# Side-chain replacements in a minibinder against 5-hydroxyisourate hydrolase

The target is 5-hydroxyisourate hydrolase from the Burkholderia cepacia complex, an enzyme of uric acid breakdown.

Target sequence: MTGISTHLLDVTSGKPIVGVRIELFDLDARPPVLVARAASNADGRNDAPMMSGDLARSGTFELRFHLGAYFTAPDALLDVVAVRFTVTDPAQHYHVPLLCTPWYASVYRGS

Starting binder, 92 residues: SDLSGLTFEELFVRFQKLHRDLIAWLKEYDREAYERGKEARKNGLLDPNPKYYYDDEFERKFYKTLRKFAKKFRALFKAMREAAKRERAAAQ

Folding the sequences together gives this model.
């Protein structure tokens, strides 16, 4: 399987993050080009891989996670979390989960 | 464990360890899901899109463990905020 997937998890509740708008930009384009969009589903995932099959390509990309009003804590910090990364082998799948709290986020590459 | 007597620095070290433990566990979960998908494809149970195989029992166990981590994170965050307040006040 090619393409990009994610999994949004609320570290403070232990639950998936639902309804967050996700955008994927190609940063090799000038100006940057939106190449896919998704929303986190009931499991905190995108329904289908982004930039998969014939659309898969190498380059520099950026995921934008619109966490906005999801966290209701009065001192919540995060609005949009941007993750810039490189696809060097477009034949591979890139799983890029986001761990969230109201005050920090952490990203890693899954298997 | 009792976090109320720890400094912010000591609590941050605890947070770093818990975060590393969570990431290690999440990577193992992802690896297991990948292997389940590979086995399903080998046995002719192919879904054309997903690389990973998830079922309700596999996901239920995942979120049960994630909630255990979440409890520990909530306790740490509370203690860290309280320690930060004490240490700022003591610096006056």

The site on the target combines strand residues, including His7, Leu9, Gly14 and Leu99, with loops bearing Val11 to Ser13, Asp43, Arg45, His93, His95, Tyr104 and the tail from Tyr108 to Ser111. The binder meets it with two helices and their connecting loop.

All structures and changes in binding described here come from computation, not measurement. Each design is built on, and compared with, the best one so far, called the incumbent.

## Leu66Lys and Arg74Ala

Following Leu66Lys and Arg74Ala, both in the binder's second helix, the complex shows impaired predicted binding. Leu66 rests against target Leu9 and Gly14, whereas lysine only grazes Gly14. Alanine still touches target Thr12 but loses arginine's hydrogen bond to its backbone. Putting a charge on a nonpolar patch and removing a hydrogen bond could each be costly, and this pair cannot separate them. Neither is kept.

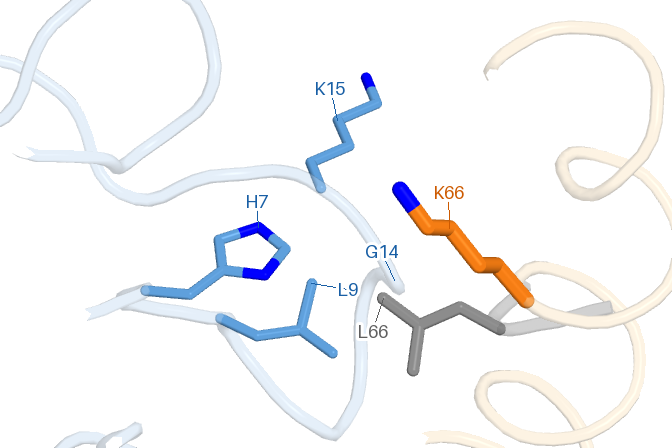
Leu66Lys beside target His7, Leu9, Gly14 and Lys15, with the old side chain gray, the new one orange and target residues blue. In every panel, a dashed line is a polar contact in that particular model; the discussion ignores those that don't recur across predictions.

## Glu59Asp

What Glu59Asp does, basically, is leave predicted binding as it was. Glu59, in the second helix, forms a salt bridge with target Arg45. Aspartate, one carbon shorter, loses that bridge and sits near the like-charged target Asp43. The bridge therefore seems to contribute little, and the incumbent stays.

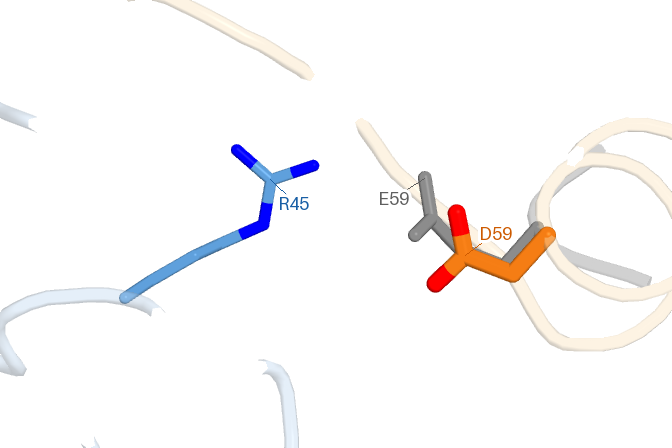
Glu59Asp beside target Arg45.

## Arg74Glu

For Arg74Glu, the computed verdict is destabilizing for binding. Arginine lies against target Thr12 and hydrogen-bonds to its backbone, while glutamate hardly reaches it. A charged glutamate side chain cannot donate a hydrogen bond to a backbone carbonyl, which may explain the loss. Arg74 stays.

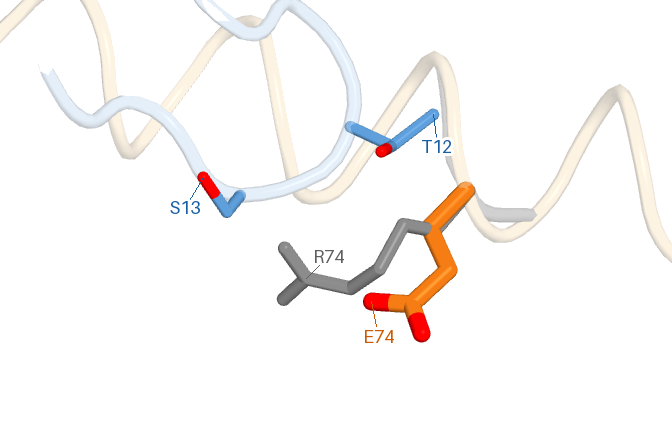
Arg74Glu beside target Thr12 and Ser13.

## Leu26Pro and Phe62Leu

Following Leu26Pro and Phe62Leu, predicted binding is severely impaired. In the incumbent, first-helix Leu26 contacts target Leu99 and Tyr108, and second-helix Phe62 covers target His7 and Leu9. The variant cannot be placed reliably, so its contacts are unknown. Proline tends to disrupt helices, and leucine offers less surface than phenylalanine, so either could be responsible. Both are discarded.

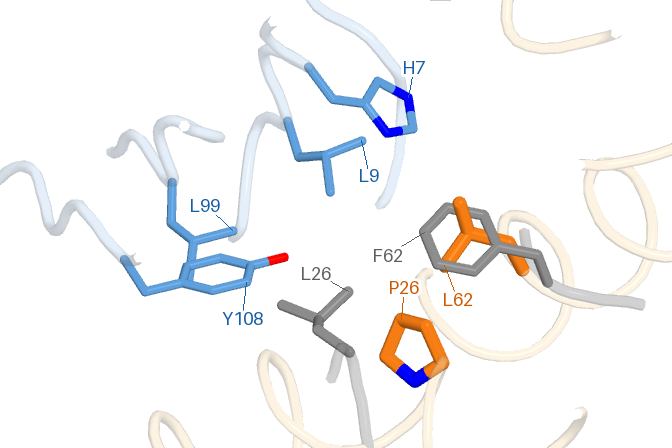
Leu26Pro and Phe62Leu laid onto the earlier design's pose, with target His7, Leu9, Leu99 and Tyr108.

## Arg74Asn

What Arg74Asn does is leave modelled binding about the same. Asparagine gives up arginine's packing against target Thr12 but preserves the backbone hydrogen bond. Set beside the glutamate result, this suggests that a hydrogen-bond donor matters more here than length or positive charge. The incumbent stands.

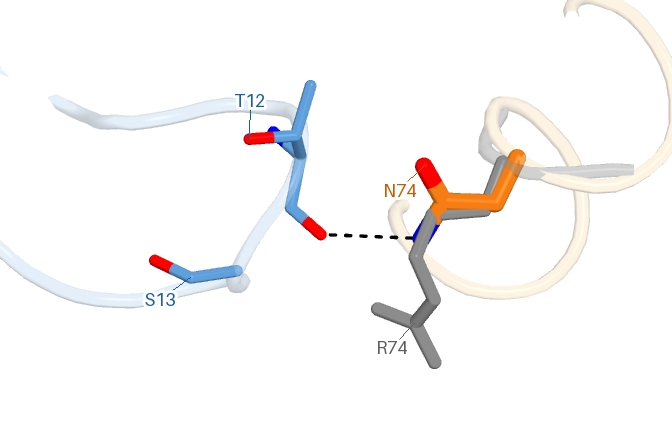
Arg74Asn beside target Thr12 and Ser13.

## Arg81Lys

The predicted verdict on Arg81Lys is neutral for binding. Both side chains merely brush target Trp103 from the second helix. Exchanging one positive residue for another at the rim probably disturbs little, and the replacement is not adopted.

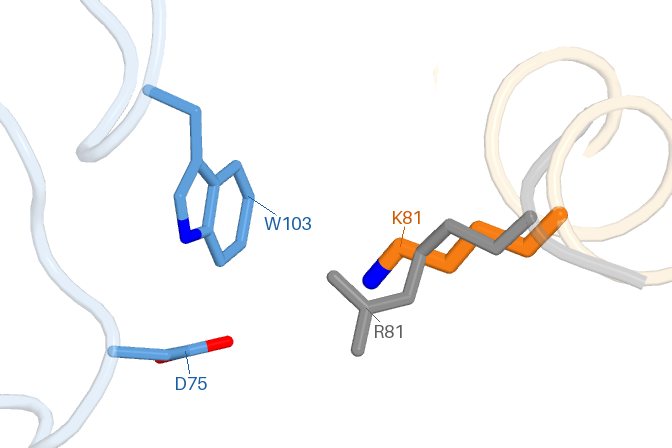
Arg81Lys with target Asp75 and Trp103.

## Ile23Arg and Tyr29Ile

Following Ile23Arg and Tyr29Ile in the first helix, the complex shows weaker computed binding. Ile23 sits against target Tyr108, while arginine only skims that ring and target Leu99, Ser106 and Val107. Isoleucine at 29 loses tyrosine's hydrogen bond to target Arg45 and finds no lasting partner. Looser nonpolar packing, the missing bond or both may be to blame. Neither replacement is kept.

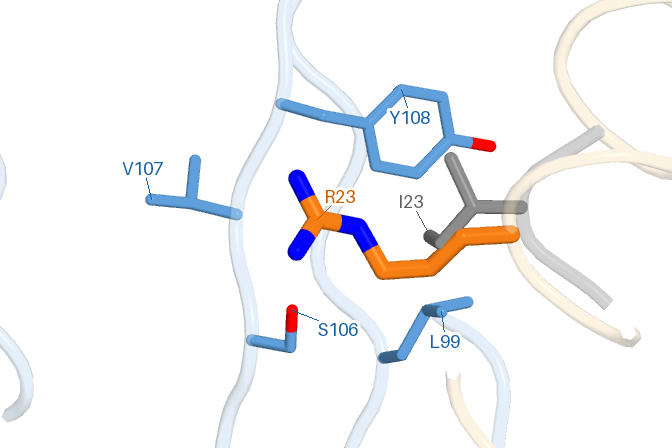
Ile23Arg among target Leu99, Ser106, Val107 and Tyr108.

## Tyr29Trp and Asp30Tyr

What Tyr29Trp and Asp30Tyr do together is sharply reduce predicted binding. Tryptophan loses the hydrogen bond to target Arg45. Asp30 touches target Gly110, and tyrosine there also reaches target His95, Pro97 and Tyr108 and hydrogen-bonds to His7. Meanwhile, binder Lys51 and Tyr52 lose contact with target His93. The added bulk on the first helix may unsettle the loop, so new contacts need not mean a better fit. The pair is dropped.

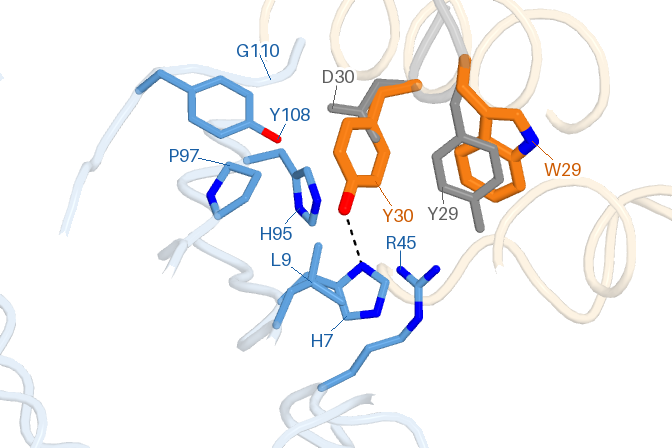
Asp30Tyr and Tyr29Trp with target His7, Arg45, His95, Pro97, Tyr108 and Gly110.

## Pro50Glu

For Pro50Glu, the computed verdict is stabilizing for binding. Pro50, in the binder's loop, just grazes target Met1, and glutamate has no consistent target partner, so the contacts do not explain the gain. Removing proline's backbone constraint might let the loop settle more comfortably. This design becomes the incumbent.

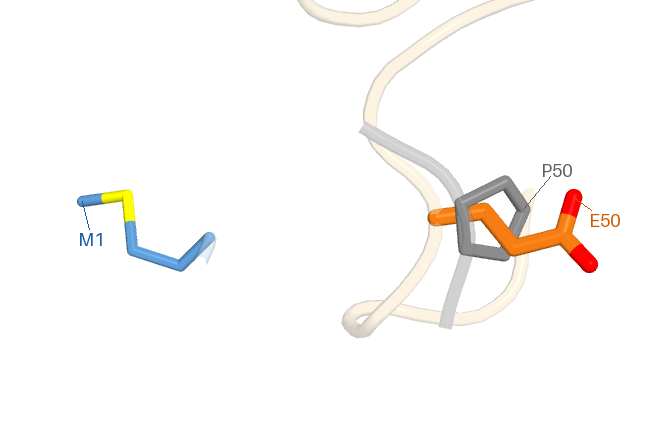
Pro50Glu near target Met1.

## Leu66Met

Following Leu66Met, the complex shows impaired modelled binding. Methionine keeps the contact with target Gly14 but loses Leu9. Nearby binder Tyr63 also loses target Leu9, along with its hydrogen bond to His7. Since lysine at 66 likewise fails to hold Leu9, the patch appears to suit leucine's branched shape, and hydrophobicity alone seems insufficient. Leu66 stays.

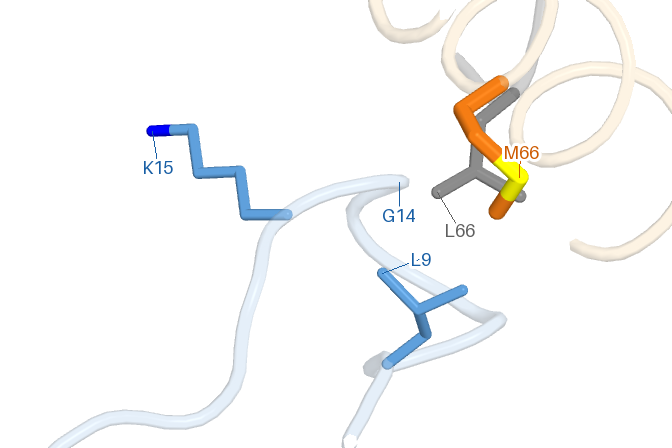
Leu66Met beside target Leu9, Gly14 and Lys15.

## Tyr34Ala

What Tyr34Ala does, basically, is boost predicted binding. This first-helix tyrosine scarcely meets target Ser111, and alanine makes no persistent contact. Elsewhere, however, binder Lys27 gains a backbone hydrogen bond to Ser111, binder Asp30 settles against the same residue, and binder Arg41 reaches target Met1. Removing the ring plausibly makes room for the target's tail. Ala34 joins Glu50 in the incumbent.

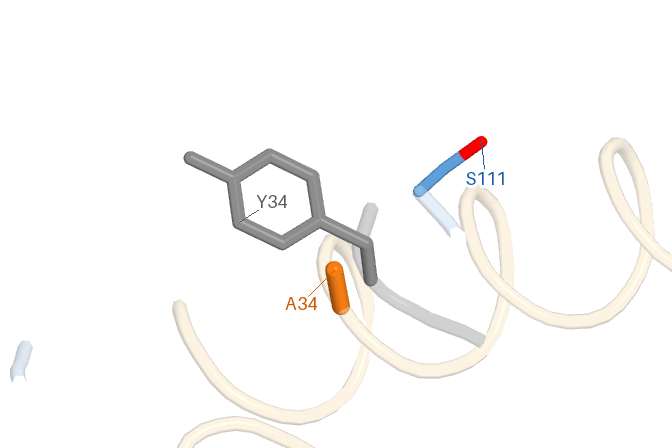
Tyr34Ala near target Ser111.

## Phe77Leu

Phe77Leu receives a neutral verdict for predicted binding. From the second helix, phenylalanine touches target Thr12, Thr101 and Tyr104. Leucine keeps Tyr104 and trades the threonines for Trp103, while binder Arg81 gains contact with Trp103 and a salt bridge to target Asp75. Gains and losses may cancel, and Phe77 is retained.

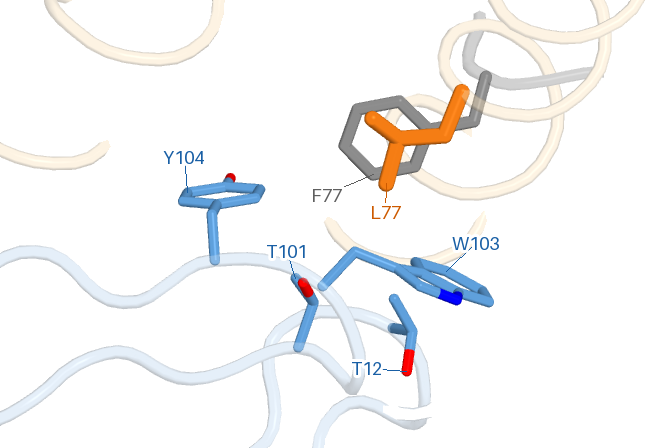
Phe77Leu among target Thr12, Thr101, Trp103 and Tyr104.

## Glu28Asp and Lys51Pro

Following Glu28Asp and Lys51Pro, the complex shows improved predicted binding. First-helix position 28 has no regular target contact with either side chain. In the loop, Lys51 touches target Met1 and His93 and hydrogen-bonds to the Ser111 backbone, whereas proline lies against target Met1 and Pro49. Binder Asp30 gains target His95 and Tyr108, while binder Tyr52 leaves His93 and His95. Proline may stiffen a useful loop shape, but neither replacement is tested alone. Both are carried forward.

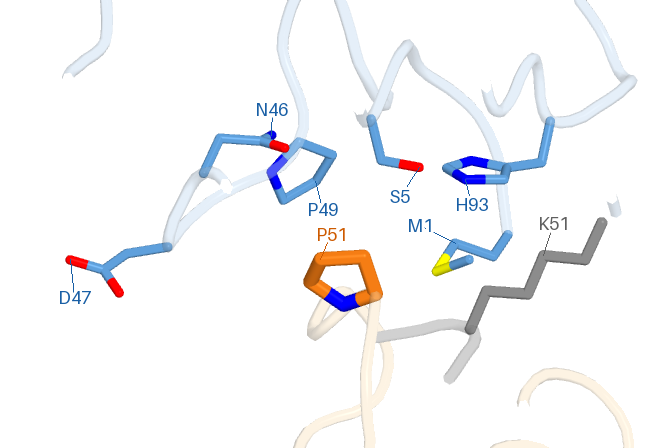
Lys51Pro, with the old binder laid onto the new pose, near target Met1, Pro49 and His93.

## Ala70Phe

What Ala70Phe does is greatly reduce expected binding. Alanine's methyl group, on the second helix, fits against target Thr12 and Ser13. With phenylalanine, no dependable bound arrangement emerges. The helix probably passes too close to this target loop to admit a ring. Ala70 stays.

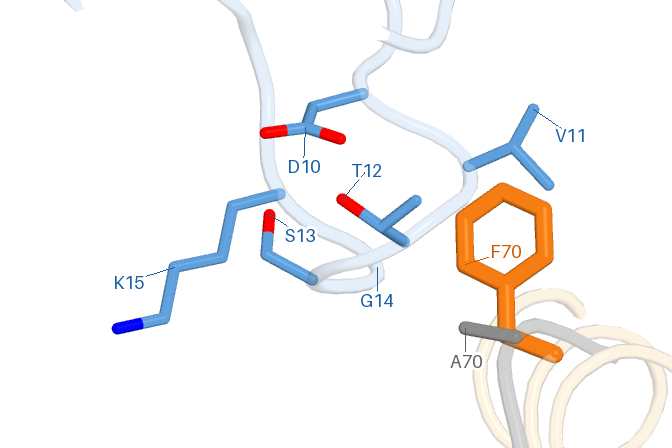
Ala70Phe beside the target stretch from Asp10 to Lys15.

## Tyr54Leu

For Tyr54Leu, the modelled verdict is neutral for binding. In the incumbent, this loop tyrosine leans on target Asp43, and leucine meets target Arg45 instead. Binder Tyr52 leaves Arg45 and hydrogen-bonds to target Ser5 and His93. The loop seems able to exchange partners at little cost. The incumbent is unchanged.

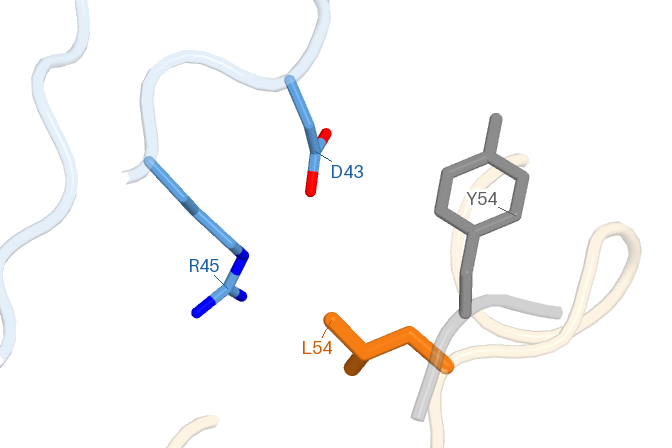
Tyr54Leu beside target Asp43 and Arg45.

## Lys27Met

Following Lys27Met, the complex shows essentially unchanged predicted binding. Both side chains reach from the first helix to lie against target Tyr108, suggesting that lysine's hydrocarbon stem supplies the contact and its charge is dispensable. Methionine is not adopted.

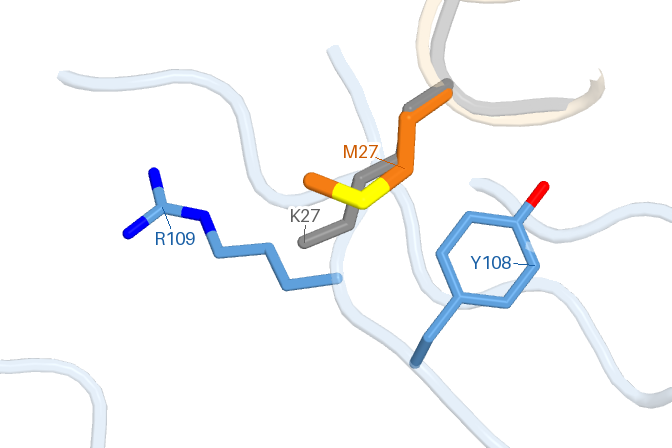
Lys27Met beside target Tyr108 and Arg109.

## Asp30Tyr and Arg74Thr

What Asp30Tyr and Arg74Thr do together is reduce computed binding. Tyrosine again reaches target His7 and Pro97, but gives up aspartate's hydrogen bond to target Tyr108 and contact with Ser111. Threonine keeps the bond to the target Thr12 backbone, as the tolerated asparagine does. Suspicion thus falls on Tyr30, although no design isolates it. Neither replacement is kept.

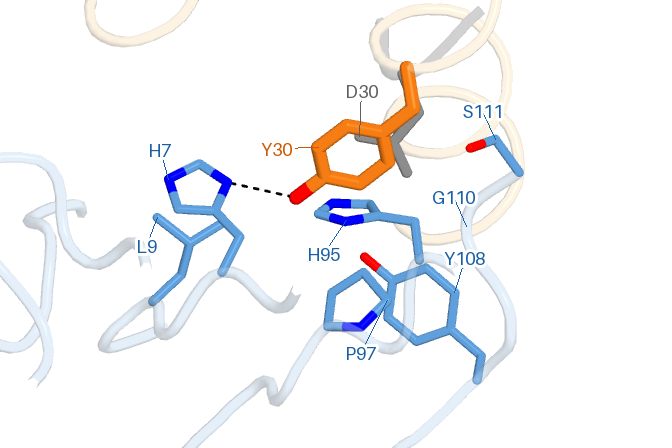
Asp30Tyr with target His7, His95, Pro97, Tyr108, Gly110 and Ser111.

## The resulting binder

The best design carries Glu28Asp, Tyr34Ala, Pro50Glu and Lys51Pro. It is predicted to bind far better than the starting binder, and its interface is modelled with confidence.

Final sequence: SDLSGLTFEELFVRFQKLHRDLIAWLKDYDREAAERGKEARKNGLLDPNEPYYYDDEFERKFYKTLRKFAKKFRALFKAMREAAKRERAAAQ

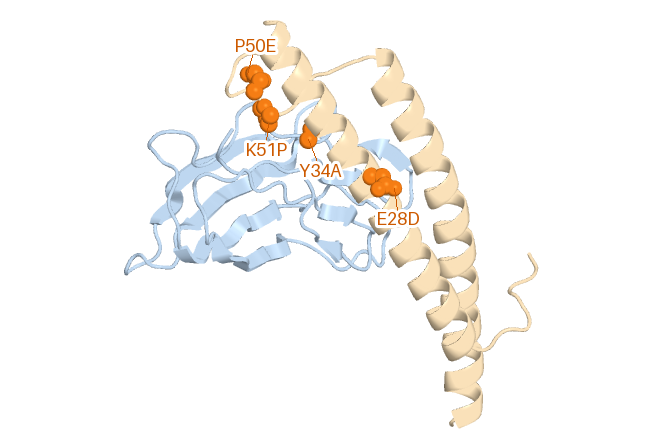
The whole final complex, with the target pale blue, the binder pale orange and side chains that differ from the start as orange spheres.

## What this target wants from a binder

The predictions favor preserving a largely nonpolar face on both helices. On the first, Ile23, Leu26 and the stem of residue 27 gather around target Tyr108. On the second, Phe62, Tyr63 and branched Leu66 cover target Leu9, small Ala70 fits against Thr12 and Ser13, and position 77 accepts phenylalanine or leucine. Binder Phe15, His19, Leu22, Tyr63, Arg67 and Phe73 all make contacts, but their importance is untested.

Among polar positions, the predictions favor a donor at 74 for the target Thr12 backbone. They also support keeping Tyr29 for target Arg45 and Asp30 for the target's tail, though only through paired replacements. The gains arise around the edges, with alanine at 34, glutamate at 50, and proline at 51 together with aspartate at 28.

The predictions argue against bulk at 70, glutamate at 74 and methionine at 66. Less certainly, because each comes paired with another replacement, they disfavor proline at 26, leucine at 62, positive charge at 23 or 66, and tyrosine at 30.